Q: The target is UPF0237 protein NCTC13149_01812, from Bacillota: MKAVITIIGKDKPGIVHESTGLLVKYNINIIDITQTILEDFFTMIMIVDISNLGDKFENLINDYDILSKNLSVKIKVMHEDIFNAMHKI
The starting minibinder is: SPLILAVILSITKLMKKYSKGIDLGFVLKILENRFNMLYEIVDDPEDKKLIEKFMKEASKTDSMEELESLLEELFEEALERERRRRRRRRRSQ

Predicted structure:
């Protein structure tokens, strides 16, 4: 079971540290990270294993929403099922 | 804005890394979400128009190969526009 976490915004120290720190809090393993920095802008896509997350997915979303505000970057968390539901429709 | 280029590069890197196992619907959903976020961040009307063009054309693609070709074309267009902006700024200064 997987999720995708995407981050875009103005580059600043600590984005990677803080965003991956939330994964450690939930014992989530990173499957892959793709990062691009161009000039003053930061983008990152993380694919993560949420198989052991249980019923805490909404807590994860809420924590990333708080982090998004604190870092002034846009963060979206997408559950694997969202992709499957769109594909079926 | 250079952010458009950065977003295209990040998607292209993802597609390249998973060239034999990634679902088109998965990539299109990521692309849609990132361009929606990008649309909210950029202020330049021409950048907003370019983002709208990307999203419209991407929604019509039916294969990974078509999407790769589209992203390459749009990257070159965005790069050319950014180069022209920088030349105009130099002339104005």
């Amino acid at each position: 079971m997987k999720a995708v976490i995407t981050i875009i915004g103005k580059d600043k120290p600590g984005i990677v540290h803080e965003s991956t720190g939330l994964l450690v809090k939930y014992n989530i393993n990173i499957i892959d990270i793709t990062q691009t920095i161009l000039e003053d802008f930061f983008t990152m896509i993380m694919i993560v294993d949420i198989s052991n997350l249980g019923d805490k997915f909404e807590n994860l979303i809420n924590d990333y929403d708080i982090l998004s505000k604190n870092l002034s970057v846009k963060i979206k968390v997408m559950h694997e099922d969202i992709f499957n539901a769109m594909h079926k429709i | 804005s250079p952010l458009i280029l950065a977003v295209i590069l990040s998607i292209t890197k993802l597609m390249k890394k998973y060239s034999k196992g990634i679902d088109l619907g998965f990539v299109l959903k990521i692309l849609e979400n990132r361009f929606n976020m990008l649309y909210e961040i950029v202020d330049d009307p021409e950048d907003k128009k370019l983002i709208e063009k990307f999203m419209k054309e991407a929604s019509k693609t039916d294969s990974m190969e078509e999407l790769e070709s589209l992203l390459e074309e749009l990257f070159e267009e965005a790069l050319e526009r950014e180069r022209r902006r920088r030349r105009r700024r130099r002339r104005s200064q």

A: All structures and effects on binding here are computed, and none has been measured.

Q: What does L3V/E40A do to the binder?

A: Predicted binding is essentially unchanged. The mutations shorten a hydrophobic side chain in helix 1 and remove a charge from helix 2. Neither sequence settles into a reliable pose on the target, so the starting design remains the incumbent.

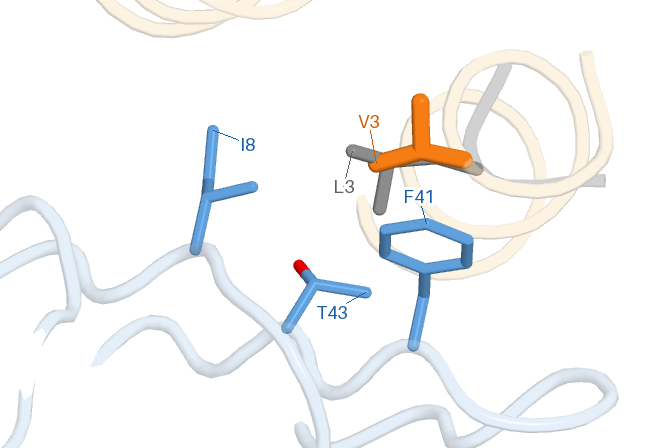
L3V beside target I8, F41 and T43, with the old side chain gray, the new one orange and target residues blue. The close-ups each come from a single predicted structure, whose polar contacts are dashed; some don't hold up in repeat predictions, and the text doesn't count them.

Q: And K17D/E32Y?

A: This mutant is predicted to bind more weakly. It reverses a charge in helix 1 and trades an acid for an aromatic ring in helix 2. With the pose still uncertain, contacts offer no explanation.

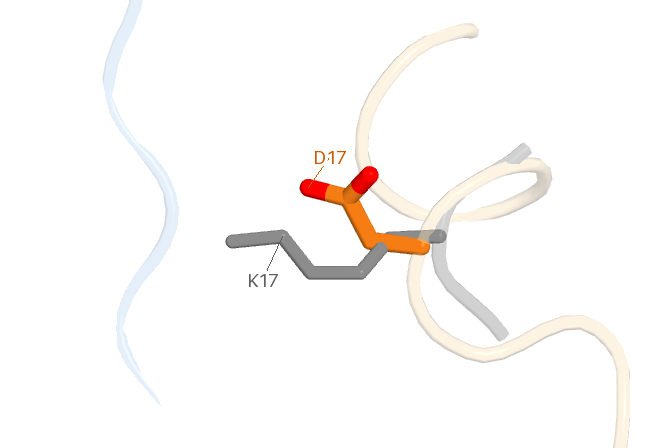
K17D, with the old binder laid onto the new pose and no target residue close enough to draw.

Q: What about L9K/R86H, in helices 1 and 4?

A: The predicted stability of the complex stays about the same. Adding a positive charge at one site and largely removing one at another leaves the binder without a defined pose.

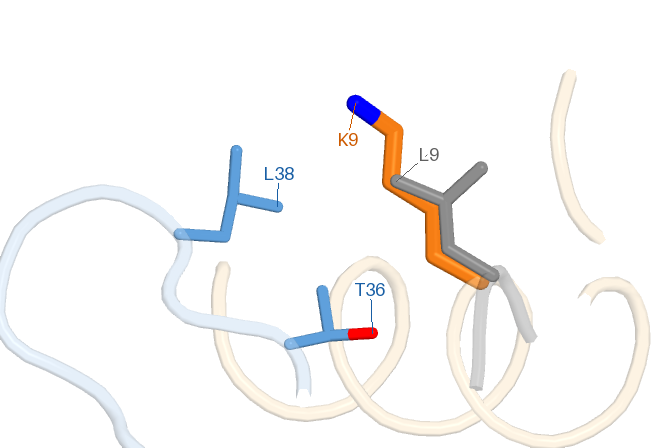
L9K with target T36 and L38.

Q: How does P2R/A6T/K13L/K29W fare?

A: It is predicted to leave binding much as it was. These changes span the opening loop and first two helices, but even with a new leucine and tryptophan, no dependable interface emerges.

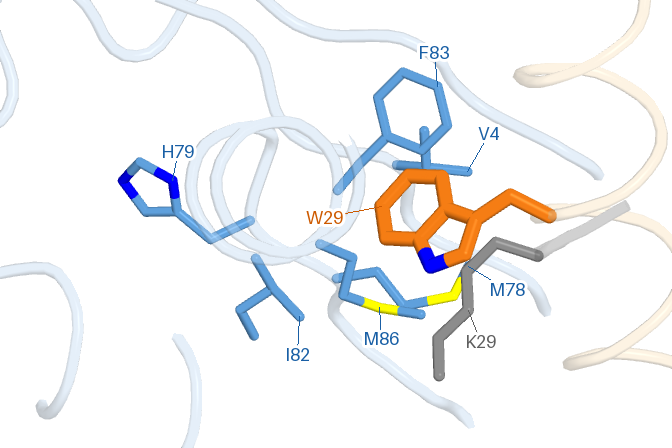
K29W with target V4, M78, I82, F83 and M86.

Q: What comes of L3M/N33M?

A: The pair is predicted to stabilize the complex and becomes the incumbent. A clear pose appears: binder M3, in helix 1, lies against target I8, G9 and F41, while M33, in helix 2, rests on target V4, T6, K76 and M78.

Methionine is flexible and nonpolar, so it plausibly fits these strand surfaces better than branched leucine or polar asparagine. This mutant cannot divide the credit between the two.

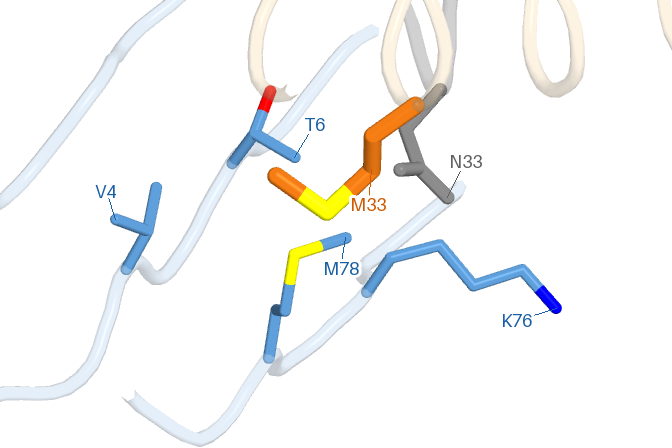
N33M with target V4, T6, K76 and M78.

Q: What does I4V do in helix 1?

A: It has no appreciable predicted effect on binding and is not kept. The residue loses a methyl group, and neither version makes a lasting contact with the target.

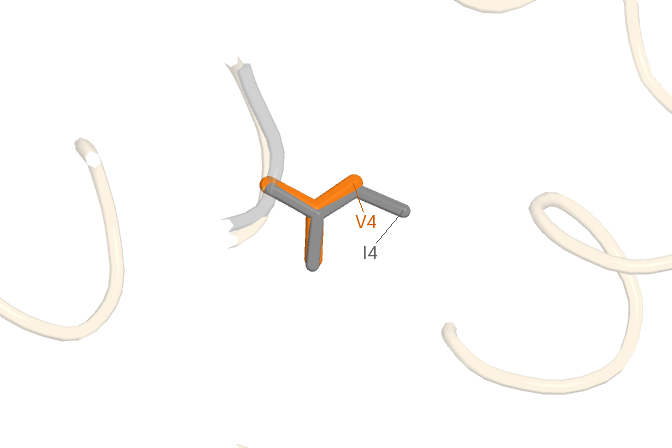
I4V, with no target residue close enough to draw.

Q: And L5R/V7N/G25P/T61A?

A: This mutant is predicted to bind much more tightly, and all four mutations carry forward. In helix 1, R5 preserves leucine's packing against target L38 and adds a salt bridge to E39. Arginine suits such a spot, with a nonpolar stem and a charged tip. N7 only grazes target I8, where valine grazed both I8 and T43.

In helix 2, P25 meets target H87, whereas glycine had no steady partner. Position 61, in a loop, makes no steady contact either way. Binder A6 and I41 gain packing on target F41, while P2 leaves it and M3 loses target I8 and G9. Binder E82 also comes near the like-charged target E39. The salt bridge and new packing may explain the gain, but no mutation is isolated.

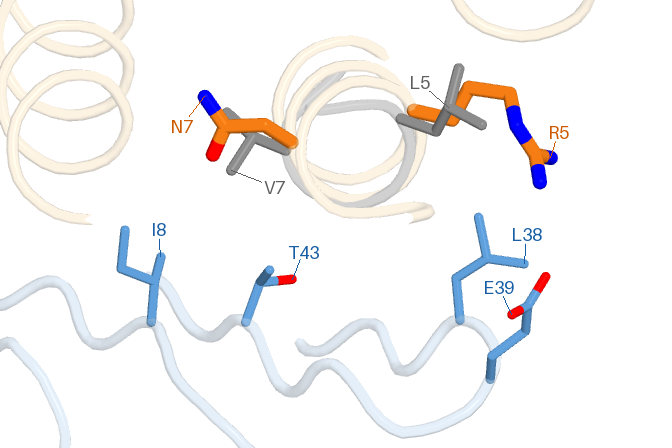
L5R and V7N with target I8, L38, E39 and T43.

Q: What about I8V in the binder's first helix?

A: It is predicted to improve binding and joins the incumbent. Neither isoleucine nor the smaller valine steadily touches the target here, so the contacts do not explain the gain.

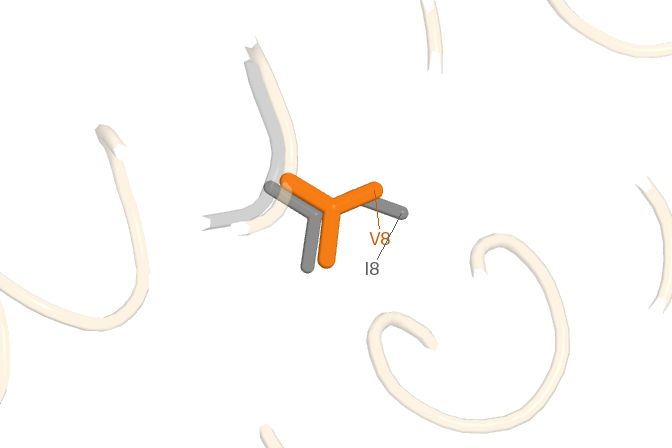
I8V, with no target residue close enough to draw.

Q: What happens with M3L?

A: Restoring leucine is predicted to destabilize the complex, so M3 stays. Both side chains touch target F41, but the mutant loses packing from binder P2 to L38, A6 to F41 and P25 to H87. Binder P2 picks up target F41, and I41 picks up K74. Unbranched methionine may let the surrounding residues seat better.

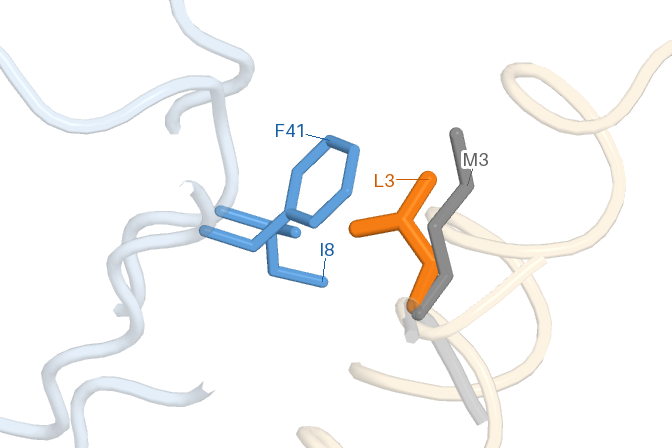
M3L with target I8 and F41.

Q: How about I11A/R34N?

A: It is predicted to impair binding severely. Binder R34, in helix 2, hydrogen-bonds to target T6 and the M44 backbone while lying across I8 and I45. The shorter asparagine merely packs against T6. In helix 1, A11 gives up isoleucine's faint touch on target I45.

Binder K17 also loses its hydrogen bond to target T34, although S10 gains one to T36. Losing arginine's reach seems the likelier cause, but alanine may contribute.

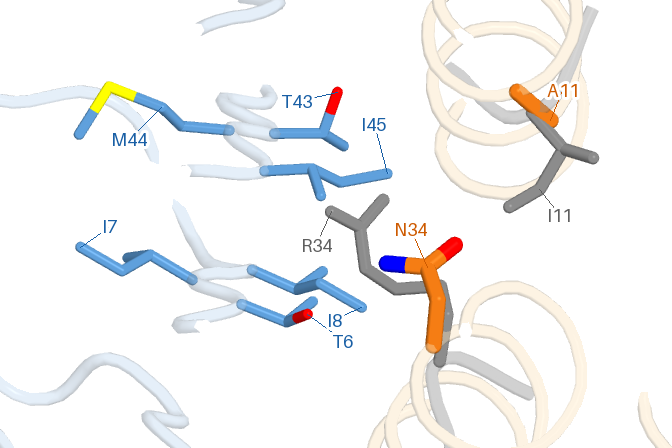
R34N and I11A with target T6, I8, M44 and I45.

Q: And N7Y/R34H?

A: Much weaker binding is predicted. H34 still hydrogen-bonds to target T6, but loses the M44 backbone bond and the packing on I8 and I45. Binder Y7 and I11 now pack on I45, while K17 again loses target T34. A bond to T6 seems insufficient to replace arginine, though the bulky tyrosine could share the blame.

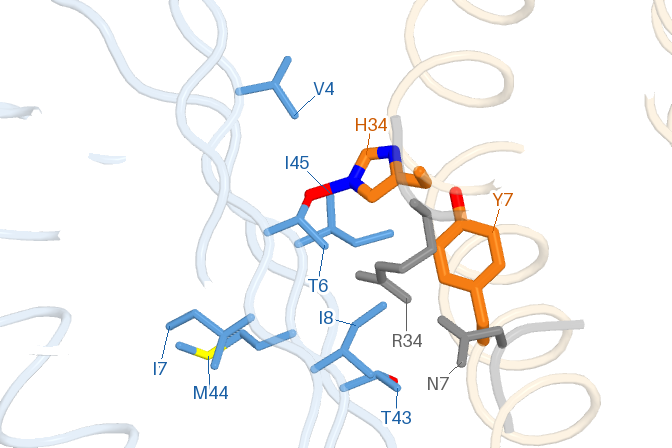
R34H and N7Y with target T6, I8, M44 and I45.

Q: What does K29R do in helix 2?

A: Predicted binding holds about level, and lysine is retained. Its long stem lies on target M78, I82, F83 and M86. Arginine has a similar stem and keeps those partners except I82.

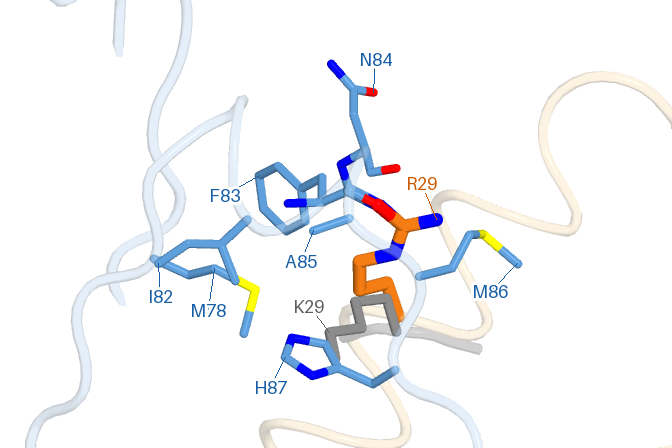
K29R with target M78, I82, F83 and M86.

Q: What about T12L/A58V, in helices 1 and 3?

A: The complex is predicted to be about as stable, so the incumbent stands. Neither position steadily contacts the target, even with a larger hydrophobic side chain. Binder M33 trades target V77 for V4.

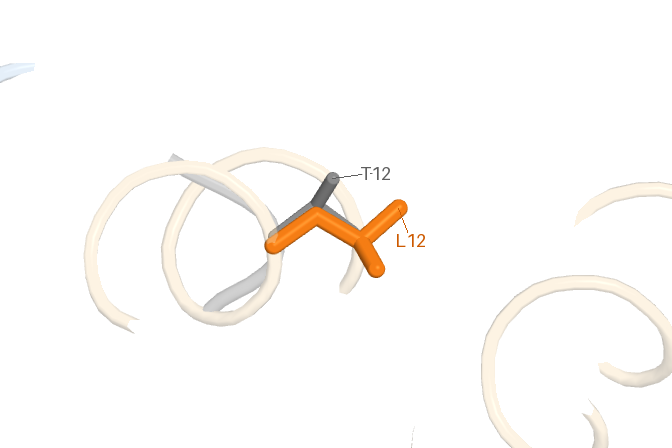
T12L, with no target residue close enough to draw.

Q: How does I4V fare in the present incumbent?

A: Here it is predicted to bind more weakly. Position 4 still has no steady target partner, so contacts give no reason. The same mutation was neutral earlier, suggesting that its effect depends on the surrounding sequence.

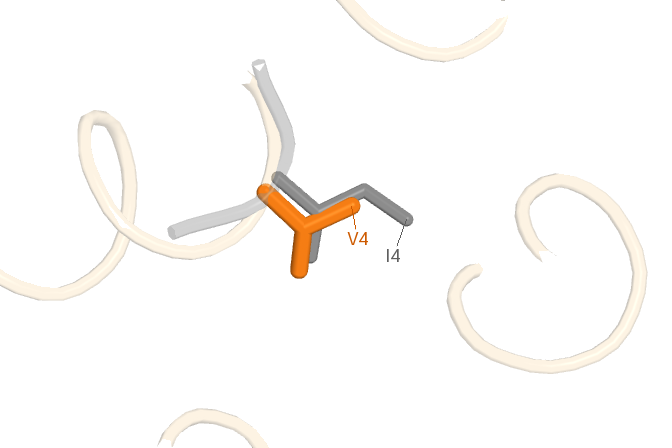
I4V, with no target residue near enough to show.

Q: And K29R/A58V together?

A: They are predicted to destabilize the complex greatly. R29 again lacks target I82, and V58 has no steady contact. Binder P2 shifts from target L38 to F41, A6 loses F41, M33 loses V77, and M3 gains G9. These shifts do not clearly account for so large a drop. Each mutation appeared in a neutral mutant, so tolerance in one setting need not transfer to another.

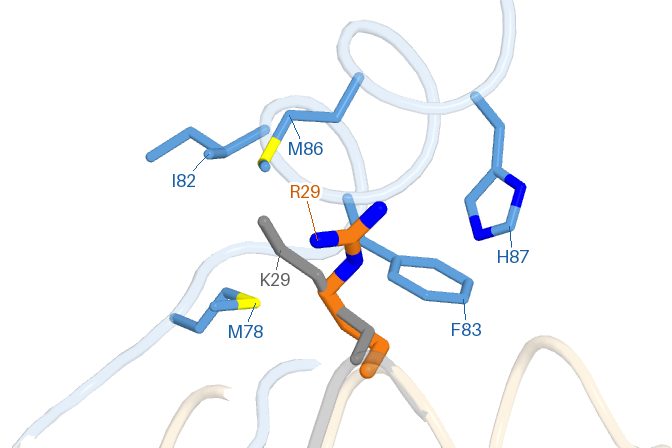
K29R with target M78, I82, F83 and M86.

Q: What comes of R5Y/K13E/I30E/I41L?

A: This mutant is predicted to bind far more weakly, and its pose becomes unreliable. In the incumbent's helix 1, R5 pairs with target E39, and K13 packs on T34 and hydrogen-bonds to the Q35 backbone. In helix 2, I30 sits against target V4, I45 and F83, and I41 against I8 and F41.

Tyrosine cannot form that salt bridge, E13 cannot donate that hydrogen bond, and E30 would put a charge into a hydrophobic patch. Any of these could matter, as could leucine's different shape.

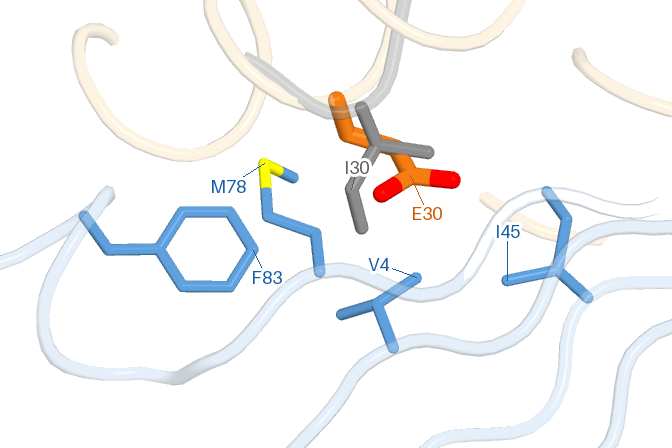
I30E, with the mutant laid onto the earlier design's pose, beside target V4, I45, M78 and F83.

Q: What about S10A/G21N?

A: The pair is predicted to impair binding sharply. In helix 1, serine packs on target T43, whereas alanine only brushes T34, T36, T43 and I45. Binder K17 loses hydrogen bonds to target T34 and the I33 backbone, though R34 gains one to T43.

Position 21, in helix 2, has no steady target contact. Serine may suit the threonine-rich surface, or replacing glycine may disturb the binder's local shape.

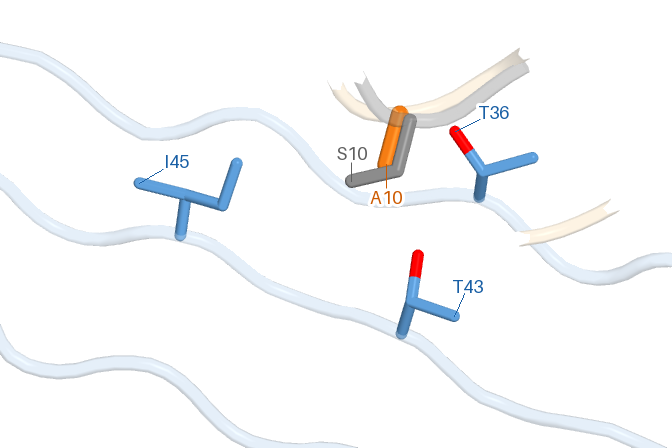
S10A with target T36, T43 and I45.

Q: And P25K?

A: It is predicted to weaken binding. Lysine still touches target H87, but binder Y18 loses target I47, and M33 swaps V77 for V4. Proline's rigid ring may help orient this early part of helix 2.

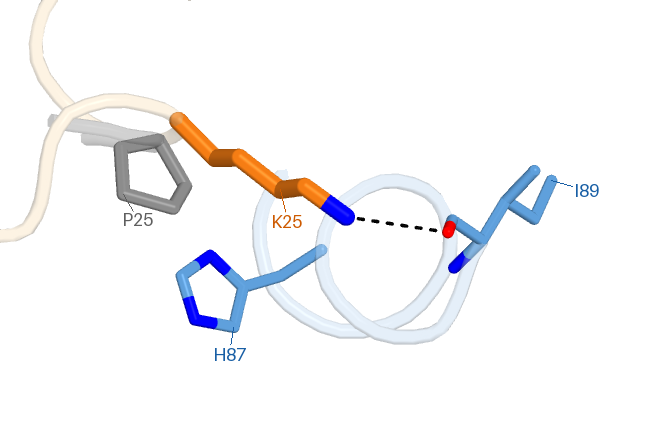
P25K with target H87 and I89.

Q: What does R34E/R86Q do?

A: It is predicted to destabilize the complex. E34 loses both of arginine's hydrogen bonds and only skims target I8, T43 and I45. Q86, in helix 4, gives up a marginal contact with target E39, and binder K17 again loses T34. Glutamate is shorter and cannot donate those bonds, which fits the other replacements at 34, although each came with a second mutation.

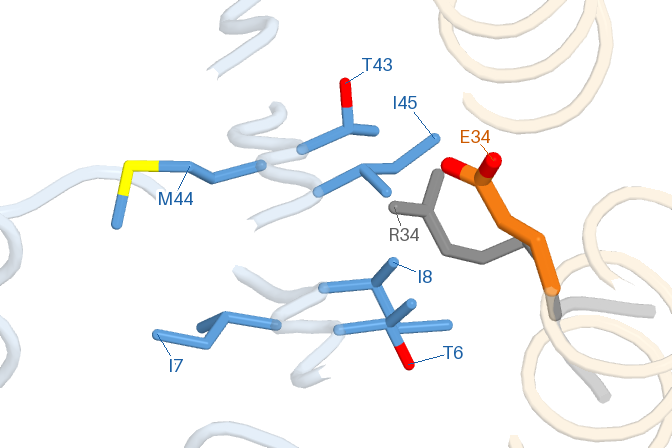
R34E with target T6, I8, T43, M44 and I45.

Q: Which design is best overall?

A: The incumbent with L3M/L5R/V7N/I8V/G25P/N33M/T61A, which is predicted to bind much more tightly than the start: SPMIRANVLSITKLMKKYSKGIDLPFVLKILEMRFNMLYEIVDDPEDKKLIEKFMKEASKADSMEELESLLEELFEEALERERRRRRRRRRSQ

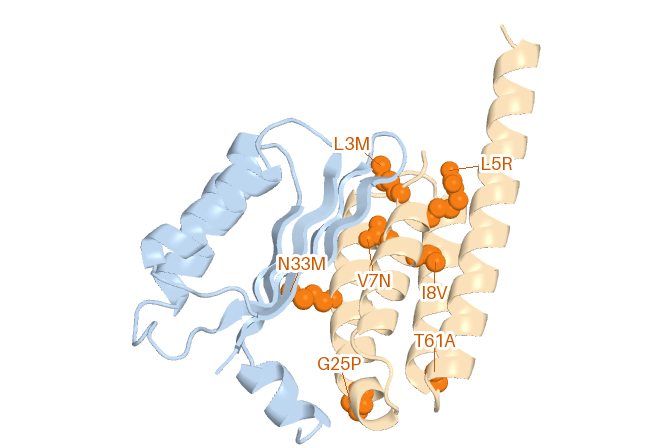
The final complex, with the target pale blue, the binder pale orange and side chains that differ from the start as orange spheres.

Q: What does this target want from a binder?

A: The predictions favor two helices lying across its strands. On the binder's first helix, they favor flexible M3 and small A6 at target F41, arginine at 5 for L38 and E39, and serine at 10 beside T43. Binder K13, K17 and the following Y18 supply hydrogen bonds along target D32 to Q35, with K17 also forming a salt bridge to D32.

On the second helix, the favored surface is largely nonpolar. Binder F26, I30 and the stem of K29 cover the patch around target F83, with proline at 25 against H87. Binder M33, M37 and I41 continue along the strands, and E40 pairs with target K74. Position 34 appears to need arginine's combination of length and hydrogen-bond donors. Many of these preferences rest on modelled contacts or combined mutations.

The predictions argue against leucine at 3, lysine at 25 and, less directly, shorter residues at 34 or an acid at 30. They also caution against assuming that residues without target contacts are free to change, or that separately tolerated mutations will combine safely.